The target is ribosomal protein S20 from Rubrivirga, a component of the small (30S) subunit of the bacterial ribosome.

Target sequence: MPQHKSAAKRVRQDAKRRLRNRYQKVRLRTLVKEIQSETDPADAQAKLNAAKAQIDRLAGRRVVHPNTAARVKSQLERHVQTLG

The binder is a nanobody, numbered sequentially along its chain and not by an antibody scheme.

Starting sequence: DVQLVESGGGLVQAGGSLGLSCAASGTDFIPLSAGWYRQAPGKQREMVATSYSSGRTKYADSAKGRFTISRDNAKNTVYLQMNSLKPEDTAVYYCNYEAINLDPKGGNYWGQGTQVTVSS

Predicted starting complex, target first:
Amino acid sequence: MPQHKSAAKRVRQDAKRRLRNRYQKVRLRTLVKEIQSETDPADAQAKLNAAKAQIDRLAGRRVVHPNTAARVKSQLERHVQTLG
Amino acid sequence: DVQLVESGGGLVQAGGSLGLSCAASGTDFIPLSAGWYRQAPGKQREMVATSYSSGRTKYADSAKGRFTISRDNAKNTVYLQMNSLKPEDTAVYYCNYEAINLDPKGGNYWGQGTQVTVSS
């Protein structure tokens, strides 16, 4: 039954996608923690730039909502400003 | 769900001291900032002290030299030690946490408030 094979494929693909998305969110949380622990403003800015690029990528892939992405970028920017 | 539980409020005579604490639960985020605000009857809520995850602190002019903010990240708790209290410090004190999370609702959390009353 072609319909059953397509349904099984979708279930397996959805599970793989959910795992990949969870991993990307864990990576983002790790980047956030690394920025928060950084004391040098120049190094923190470099990490911030990398984190903003990753946040934009996740928003473009709908892993995170665009409004959440904007908020998180703004929060990180303000944090790095407190190091200066 | 993030919950903030304040404690330590009460009645104290002018010149006295009082320690406030605020424990956060329901999150594994390190807060970007944790702090204390207050609101006296008929006045707007105002910042009293803020502790940033960078290690910086900020105090309102009215609190400088008398109040000390500190935090224990292992316990997700922020403290406000208030010394040399004046009747003008009478207010409801609220703790505030700002944290990064991926929840669309999240980021800025408030406690229920604790009353501080300073009698002359």

The site is mostly helical. The target's Lys25, Leu28, Arg29, Val32, Lys33 and Gln36 form one side, and its Arg71, Val72, Gln75, Leu76, Arg78, His79 and Thr82 the other. All three of the nanobody's binding loops, CDR1 to CDR3, reach it.

Every structure and outcome here is computed, not measured. Each variant is compared with the parent, the best design up to that point, which stays in place unless a variant beats it.

## Variant 1: N101F/L102M

In CDR3, Asn101 hydrogen-bonds through its backbone to the target's Arg71, and Leu102 rests against the target's Lys25, Leu28 and Arg29. Briefly, what does N101F/L102M do to predicted binding?

It impairs it, and no reliable pose emerges. The bulky ring or the more flexible methionine may unsettle the loop.

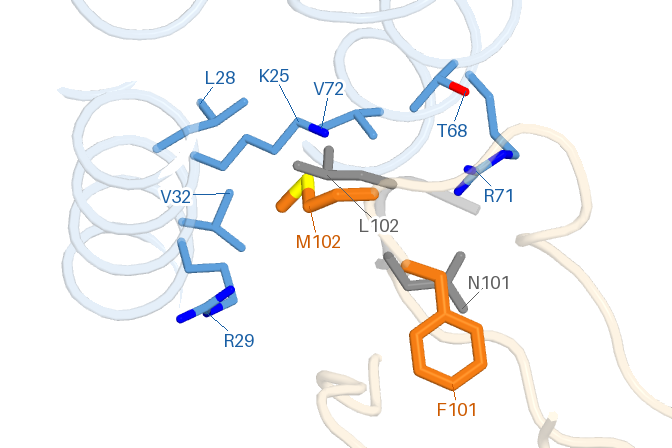
N101F/L102M, with old side chains in gray, new ones in orange and target residues, including Leu28, Arg29 and Arg71, in blue. Dashes in these pictures mark polar contacts in a single prediction; the text counts only contacts that most of the models share.

## Variant 2: L102D/G106L

Besides Leu102, this variant replaces Gly106, whose backbone bonds to the target's Arg71. Is L102D/G106L predicted to be stronger, weaker or unchanged?

Much weaker, with no dependable pose. Aspartate probably suits the target's nonpolar Leu28 poorly, and leucine may restrict a turn that relies on glycine.

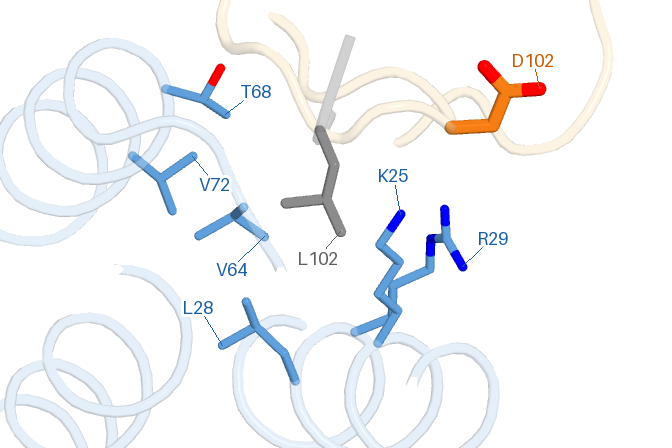
L102D, laid onto the parent's pose, near the target's Lys25, Leu28 and Arg29.

## Variant 3: A99V/I100V

The backbone of CDR3's Ala99 bonds to the target's Gln75, while Ile100 nestles among the target's Val32, Val72, Gln75 and Leu76. Is predicted binding diminished by A99V/I100V?

No, it is enhanced, and this variant becomes the parent. Val99 keeps the backbone bond, and Val100 gives up only Leu76. The binder's Asn101 gains a hydrogen bond to Arg71, and its Gly107 backbone gains one to Gln75. Valine favors an extended backbone, so the pair may seat the loop better.

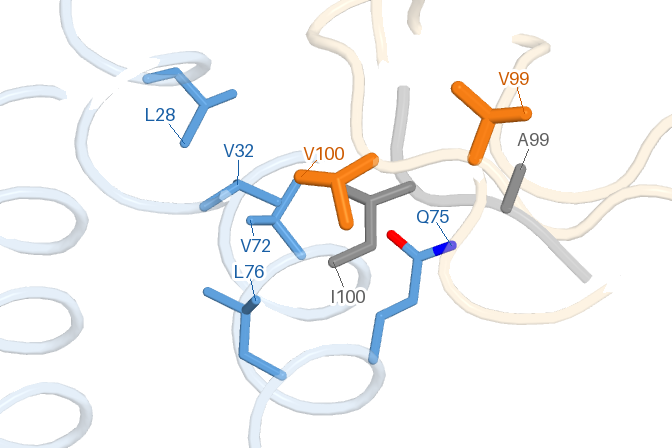
A99V/I100V beside the target's Val32, Val72, Gln75 and Leu76.

## Variant 4: V99P/V100G

Val99 holds the backbone bond to the target's Gln75, and Val100 touches the target's Val32, Val72 and Gln75. Would V99P/V100G be preferred over the parent?

No, the parent is predicted to bind far better, and the variant's placement is uncertain. Proline has no backbone NH to donate and glycine no side chain to pack, so either could be responsible.

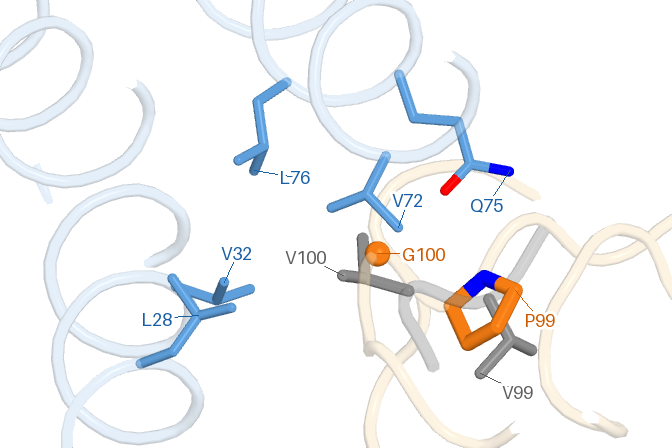
V99P/V100G with the target's Val32, Val72 and Gln75.

## Variant 5: L32G/V100A

CDR1's Leu32 lies against the target's Gln36, Gln75 and His79, near the patch that Val100 covers. What does L32G/V100A do to modelled binding?

It impairs it severely, leaving no trustworthy pose. Shrinking both side chains probably strips nonpolar contact from the middle of the interface.

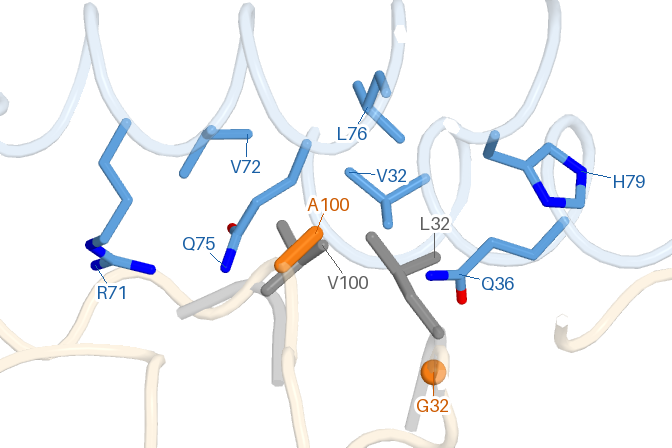
L32G/V100A near the target's Val32, Gln36, Val72 and His79.

## Variant 6: L102W/G106D

In this parent, Leu102 contacts the target's Lys25, Leu28 and Val64, and Gly106 still bonds to the target's Arg71. Where does L102W/G106D fall: stronger, weaker or unchanged?

It is predicted to be weaker. Trp102 bonds to the backbone of the target's Gln24 and spreads over Gln24, Leu28, Ile55, Val64, Thr68 and Val72. However, Asp106 makes no lasting contact, and the binder's Gly107 loses its bond to Gln75. Those backbone losses may outweigh the extra packing.

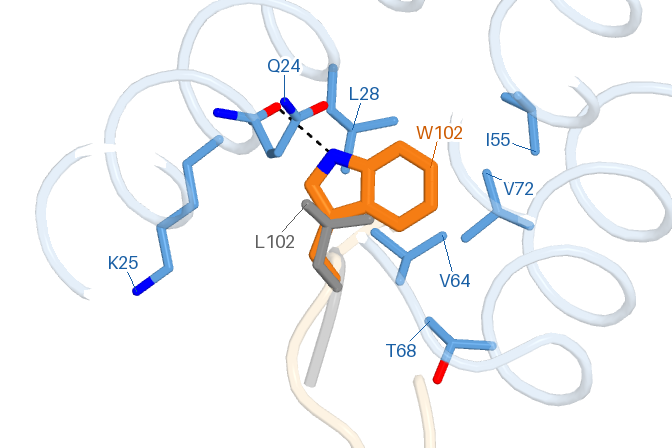
L102W among the target's Gln24, Leu28, Ile55, Val64 and Val72.

## Variant 7: D28K/V99A

CDR1's Asp28 forms a salt bridge with the target's Arg29, and Val99 bonds to the target's Gln75. Does D28K/V99A diminish predicted binding?

Yes. Lys28 finds no steady partner, plausibly because arginine repels it. Ala99 keeps the backbone bond, but the binder's Val100 trades Gln75 for Leu76, and its Asn101 loses a bond to Arg71. Either edit could account for the decline.

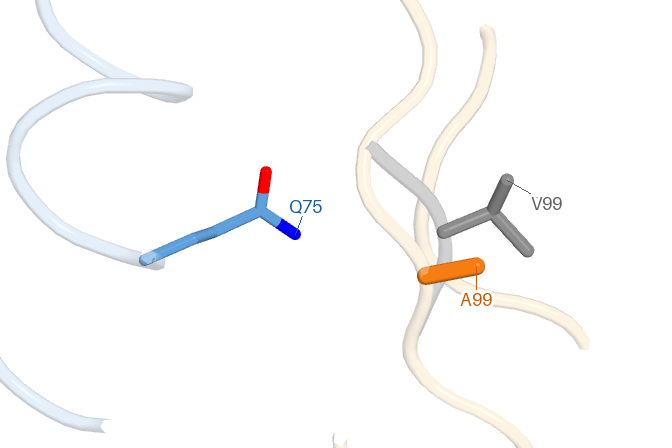
V99A beside the target's Gln75.

## Variant 8: Y52F/L102R

CDR2's Tyr52 leans on the target's Thr82, and Leu102 on the target's Lys25, Leu28 and Val64. Do the predictions prefer Y52F/L102R to the parent?

No, they strongly prefer the parent, and the variant has no convincing pose. Arginine brings positive charge to an already basic surface, a likely penalty, though tyrosine's lost hydroxyl may also matter.

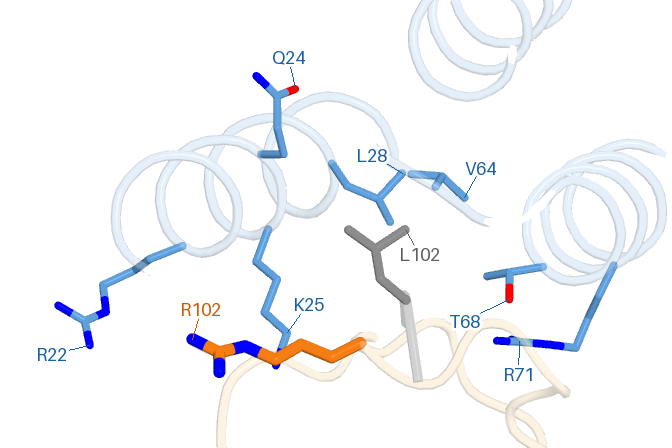
L102R, superposed on the parent's pose, near the target's Arg22, Lys25, Leu28 and Arg71.

## Variant 9: V99E/V100S

These valines supply a backbone bond to the target's Gln75 and packing around the target's Val32 and Val72. How does V99E/V100S affect computed binding?

It impairs it. Glu99 retains the bond, and Ser100 hydrogen-bonds to Gln75 but leaves both target valines. The binder also loses bonds from Pro31 to Gln36 and from Asn101 and Gly106 to Arg71. New packing on the target's Lys33 and Thr82 apparently cannot compensate.

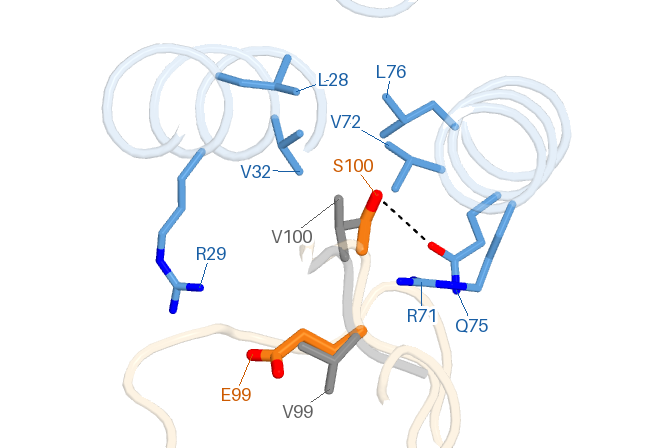
V99E/V100S with the target's Val32, Arg71, Val72 and Gln75.

## Variant 10: V100D/G107D

Val100 covers the target's Val32 and Val72, while the backbone of Gly107 bonds to the target's Gln75. Should V100D/G107D be expected to bind more strongly, more weakly or the same?

Far more weakly, and it cannot be placed reliably. Although the target is basic, burying a carboxylate against valines is probably costly, and Asp107 may distort the loop.

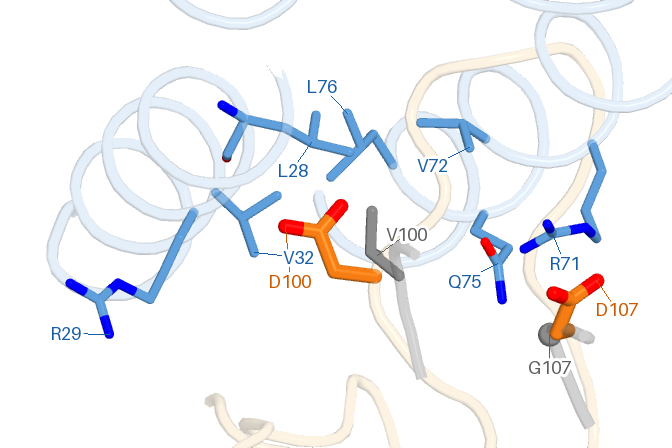
V100D/G107D, laid onto the parent's pose, near the target's Val32, Arg71, Val72 and Gln75.

## Variant 11: E98W/G107P

CDR3's Glu98 forms a salt bridge with the target's Arg78 and touches the target's Gln75, which Gly107 also engages. Is modelled binding diminished by E98W/G107P?

Yes, greatly, and the pose becomes uncertain. Tryptophan cannot form the salt bridge, and proline may force the backbone away from Gln75.

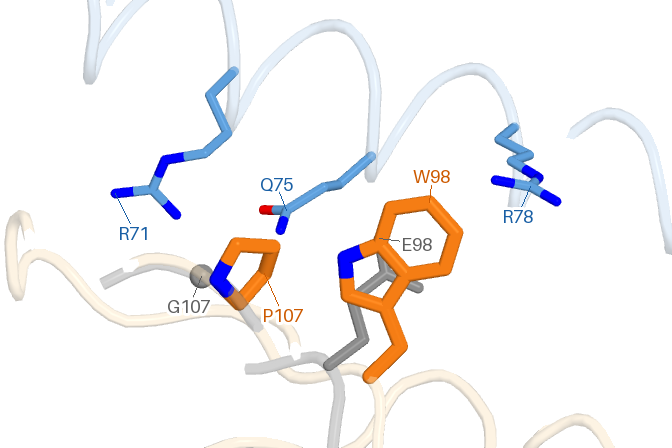
E98W/G107P beside the target's Arg71, Gln75 and Arg78.

## Variant 12: V100Q/G106W

Val100 sits on the target's Val32, Val72 and Gln75, and Gly106 bonds to the target's Arg71. Would V100Q/G106W be chosen over the parent?

No, the parent is predicted to bind much better, and no credible pose results. A polar amide likely fits the valine patch badly, while tryptophan may crowd the turn.

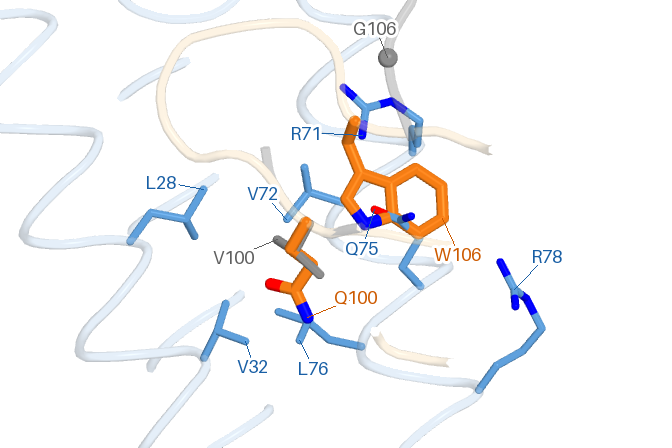
V100Q/G106W, superposed on the parent's pose, with the target's Val32, Arg71 and Val72.

## Variant 13: L32R/E98K

Leu32 contacts the target's Gln36, Gln75 and His79, and Glu98 pairs with the target's Arg78. In short, what does L32R/E98K do to predicted binding?

It impairs it sharply, with no dependable placement. Both edits add positive charge, and lysine probably turns attraction to Arg78 into repulsion.

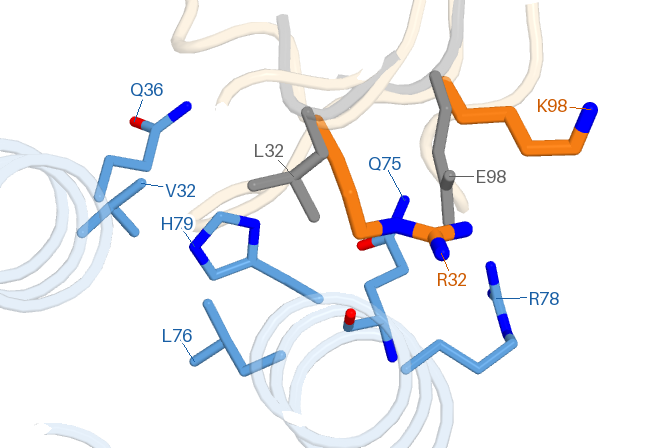
L32R/E98K, laid onto the parent's pose, near the target's Gln75, Arg78 and His79.

## Variant 14: I30T/K105P

CDR1's Ile30 only grazes the target's Gln36, and CDR3's Lys105 has no steady contact. Is I30T/K105P computed to be stronger, weaker or unchanged?

Stronger, and it becomes the parent. Thr30 bonds through its backbone to Gln36, while Pro105 brushes the target's Thr68. The binder's Ser53 and Val100 now engage Gln36, and its Glu98 bonds to Gln75, although Asn101 lets go of Arg71 and Leu102 of Lys25. Proline may help by stiffening the loop and removing a positive charge, but neither edit is tested alone.

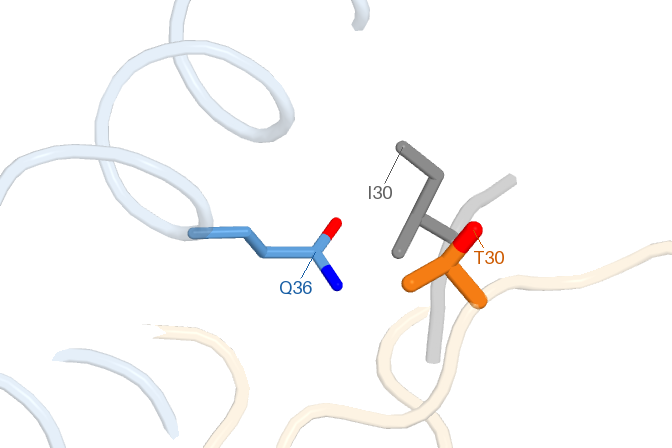
I30T beside the target's Gln36.

## Variant 15: T30I/P31V

Thr30 holds the backbone bond to the target's Gln36, which Pro31 touches only lightly. Does T30I/P31V reduce predicted binding?

No, it enhances it, and this variant is the new parent. Ile30 packs along the target's Arg29, Val32, Lys33 and Gln36, and Val31 takes over the backbone bond. The binder's Leu102 regains Lys25, while its Leu32 and Val100 leave Gln36. Replacing proline may let CDR1 settle so that isoleucine, previously marginal, reaches the helix.

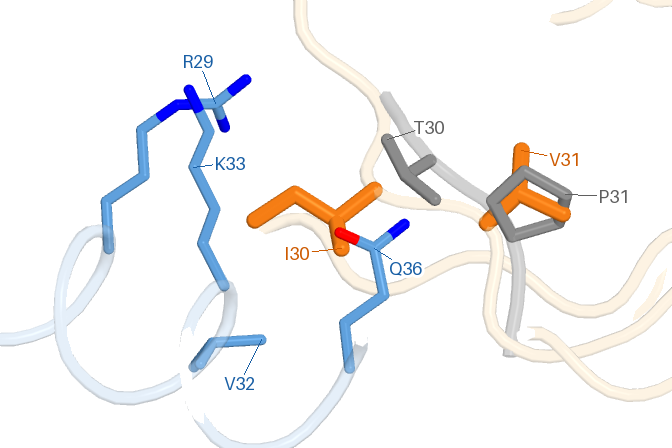
T30I/P31V, with the old binder laid onto the new pose, against the target's Arg29, Val32, Lys33 and Gln36.

## Variant 16: V31R/G107L

Val31 bonds to the target's Gln36, and Gly107 now just skims the target's Arg71 and Gln75. Would V31R/G107L be favored over the parent?

No, the parent is expected to bind far better, and the variant lacks a reliable pose. Arginine adds charge to a basic neighborhood, and position 107 may need glycine's flexibility even when it makes little contact.

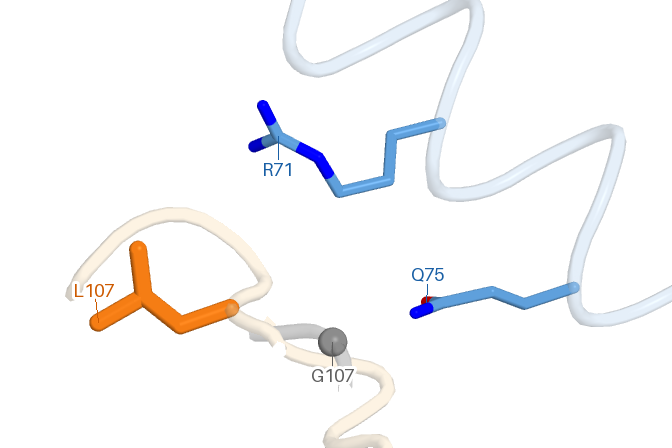
G107L near the target's Arg71 and Gln75.

## Variant 17: L32G/N101S

Leu32 rests on the target's Gln75 and His79, while Asn101 lightly touches the target's Arg29, Thr68 and Val72. What is the predicted effect of L32G/N101S?

Binding is greatly impaired. Gly32 only grazes Gln36, and Ser101 remains marginal. CDR2 gains bonds to the target's His79 and Thr82, but the binder's Ile30 and Ser53 lose contacts with Gln36, and Val100 leaves the target's Val32. Losing leucine probably lets the interface shift.

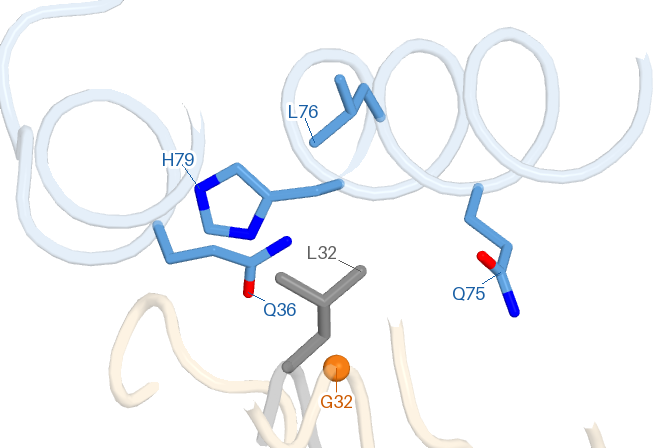
L32G with the target's Gln36, Gln75 and His79.

## Variant 18: D28E/S54I

Asp28 now bonds through its backbone to the target's Arg29, and CDR2's Ser54 skims the target's Gln36, Glu38, Thr39, His79 and Leu83. Which is predicted for D28E/S54I: stronger binding, weaker binding or no change?

Much weaker binding. Glu28 scarcely reaches Arg29, Ile54 has no steady contact, and the binder's Ser53 loses its hold on Gln36. Isoleucine may displace CDR2, though these contacts do not fully explain so large a drop.

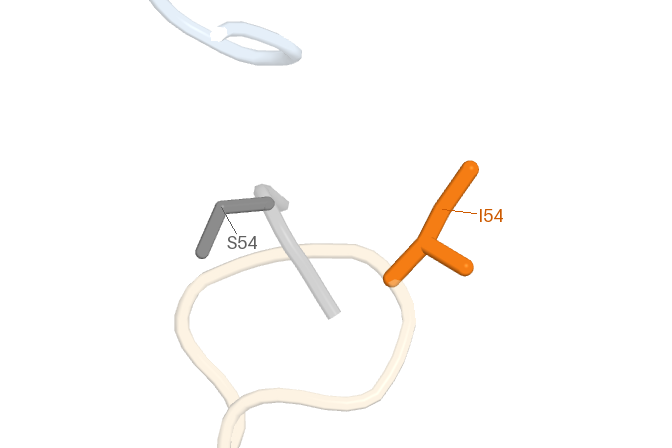
S54I, with the old binder laid onto the new pose and no target residue close enough to draw.

## Variant 19: L32T/G107Y

Leu32 packs against the target's Gln75 and His79, and Gly107 lies at the edge of the target's Arg71 and Gln75. Is computed binding diminished by L32T/G107Y?

Yes, greatly. Tyr107 packs on Arg71, and other binder residues gain contacts with Arg29 and Gln36. However, Thr32 only brushes Gln36 and Gln75, and the binder's Val31 loses its backbone bond. Threonine is probably too short to replace leucine, though tyrosine may share the blame.

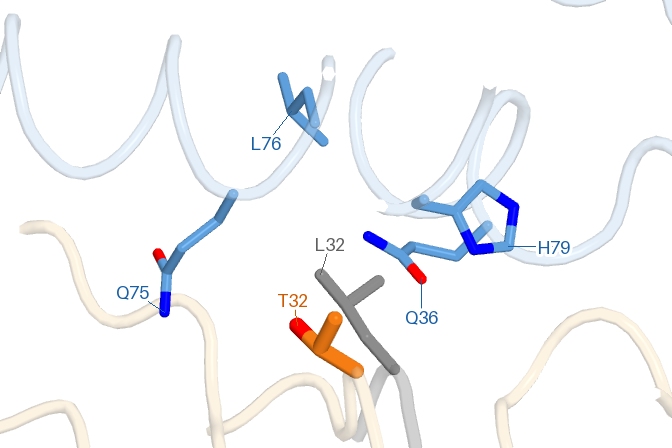
L32T near the target's Gln36, Gln75 and His79.

## What the target wants

The best design is variant 15, which carries P31V/A99V/I100V/K105P relative to the start. It is predicted to bind far better than the starting nanobody, and its modelled interface is confident.

Final sequence: DVQLVESGGGLVQAGGSLGLSCAASGTDFIVLSAGWYRQAPGKQREMVATSYSSGRTKYADSAKGRFTISRDNAKNTVYLQMNSLKPEDTAVYYCNYEVVNLDPPGGNYWGQGTQVTVSS

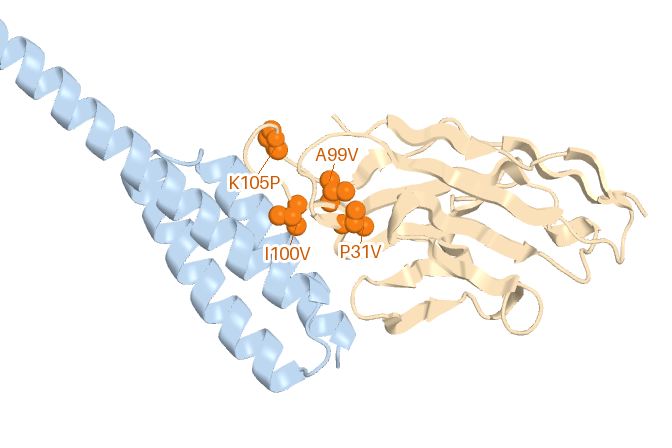
The final complex, with the target in pale blue, the binder in pale orange and side chains that differ from the start as orange spheres.

Because the edits come in pairs, each positional preference is an inference. The predictions favor a core of branched, nonpolar binder side chains: Val100 on the target's Val32 and Val72, Leu32 on its Gln75 and His79, Leu102 on its Lys25 and Leu28, and Ile30 along its helix from Arg29 to Gln36.

Around that core, they favor the binder's Glu98 paired with the target's Arg78, and backbone bonds from Asp28, Val31 and Val99 to the target's Arg29, Gln36 and Gln75, respectively. In CDR2, Ser53 holds the target's Gln36, while Tyr52 and Arg56 meet its Thr82. The binder's Pro105, Gly106 and Gly107 probably serve mainly to shape CDR3.

The predictions disfavor adding positive charge, shrinking Leu32 or Val100, placing polar or charged groups in the core, and replacing the glycines at 106 and 107. Extra contacts from a large aromatic side chain bring no predicted gain in the variants where backbone bonds are lost alongside them.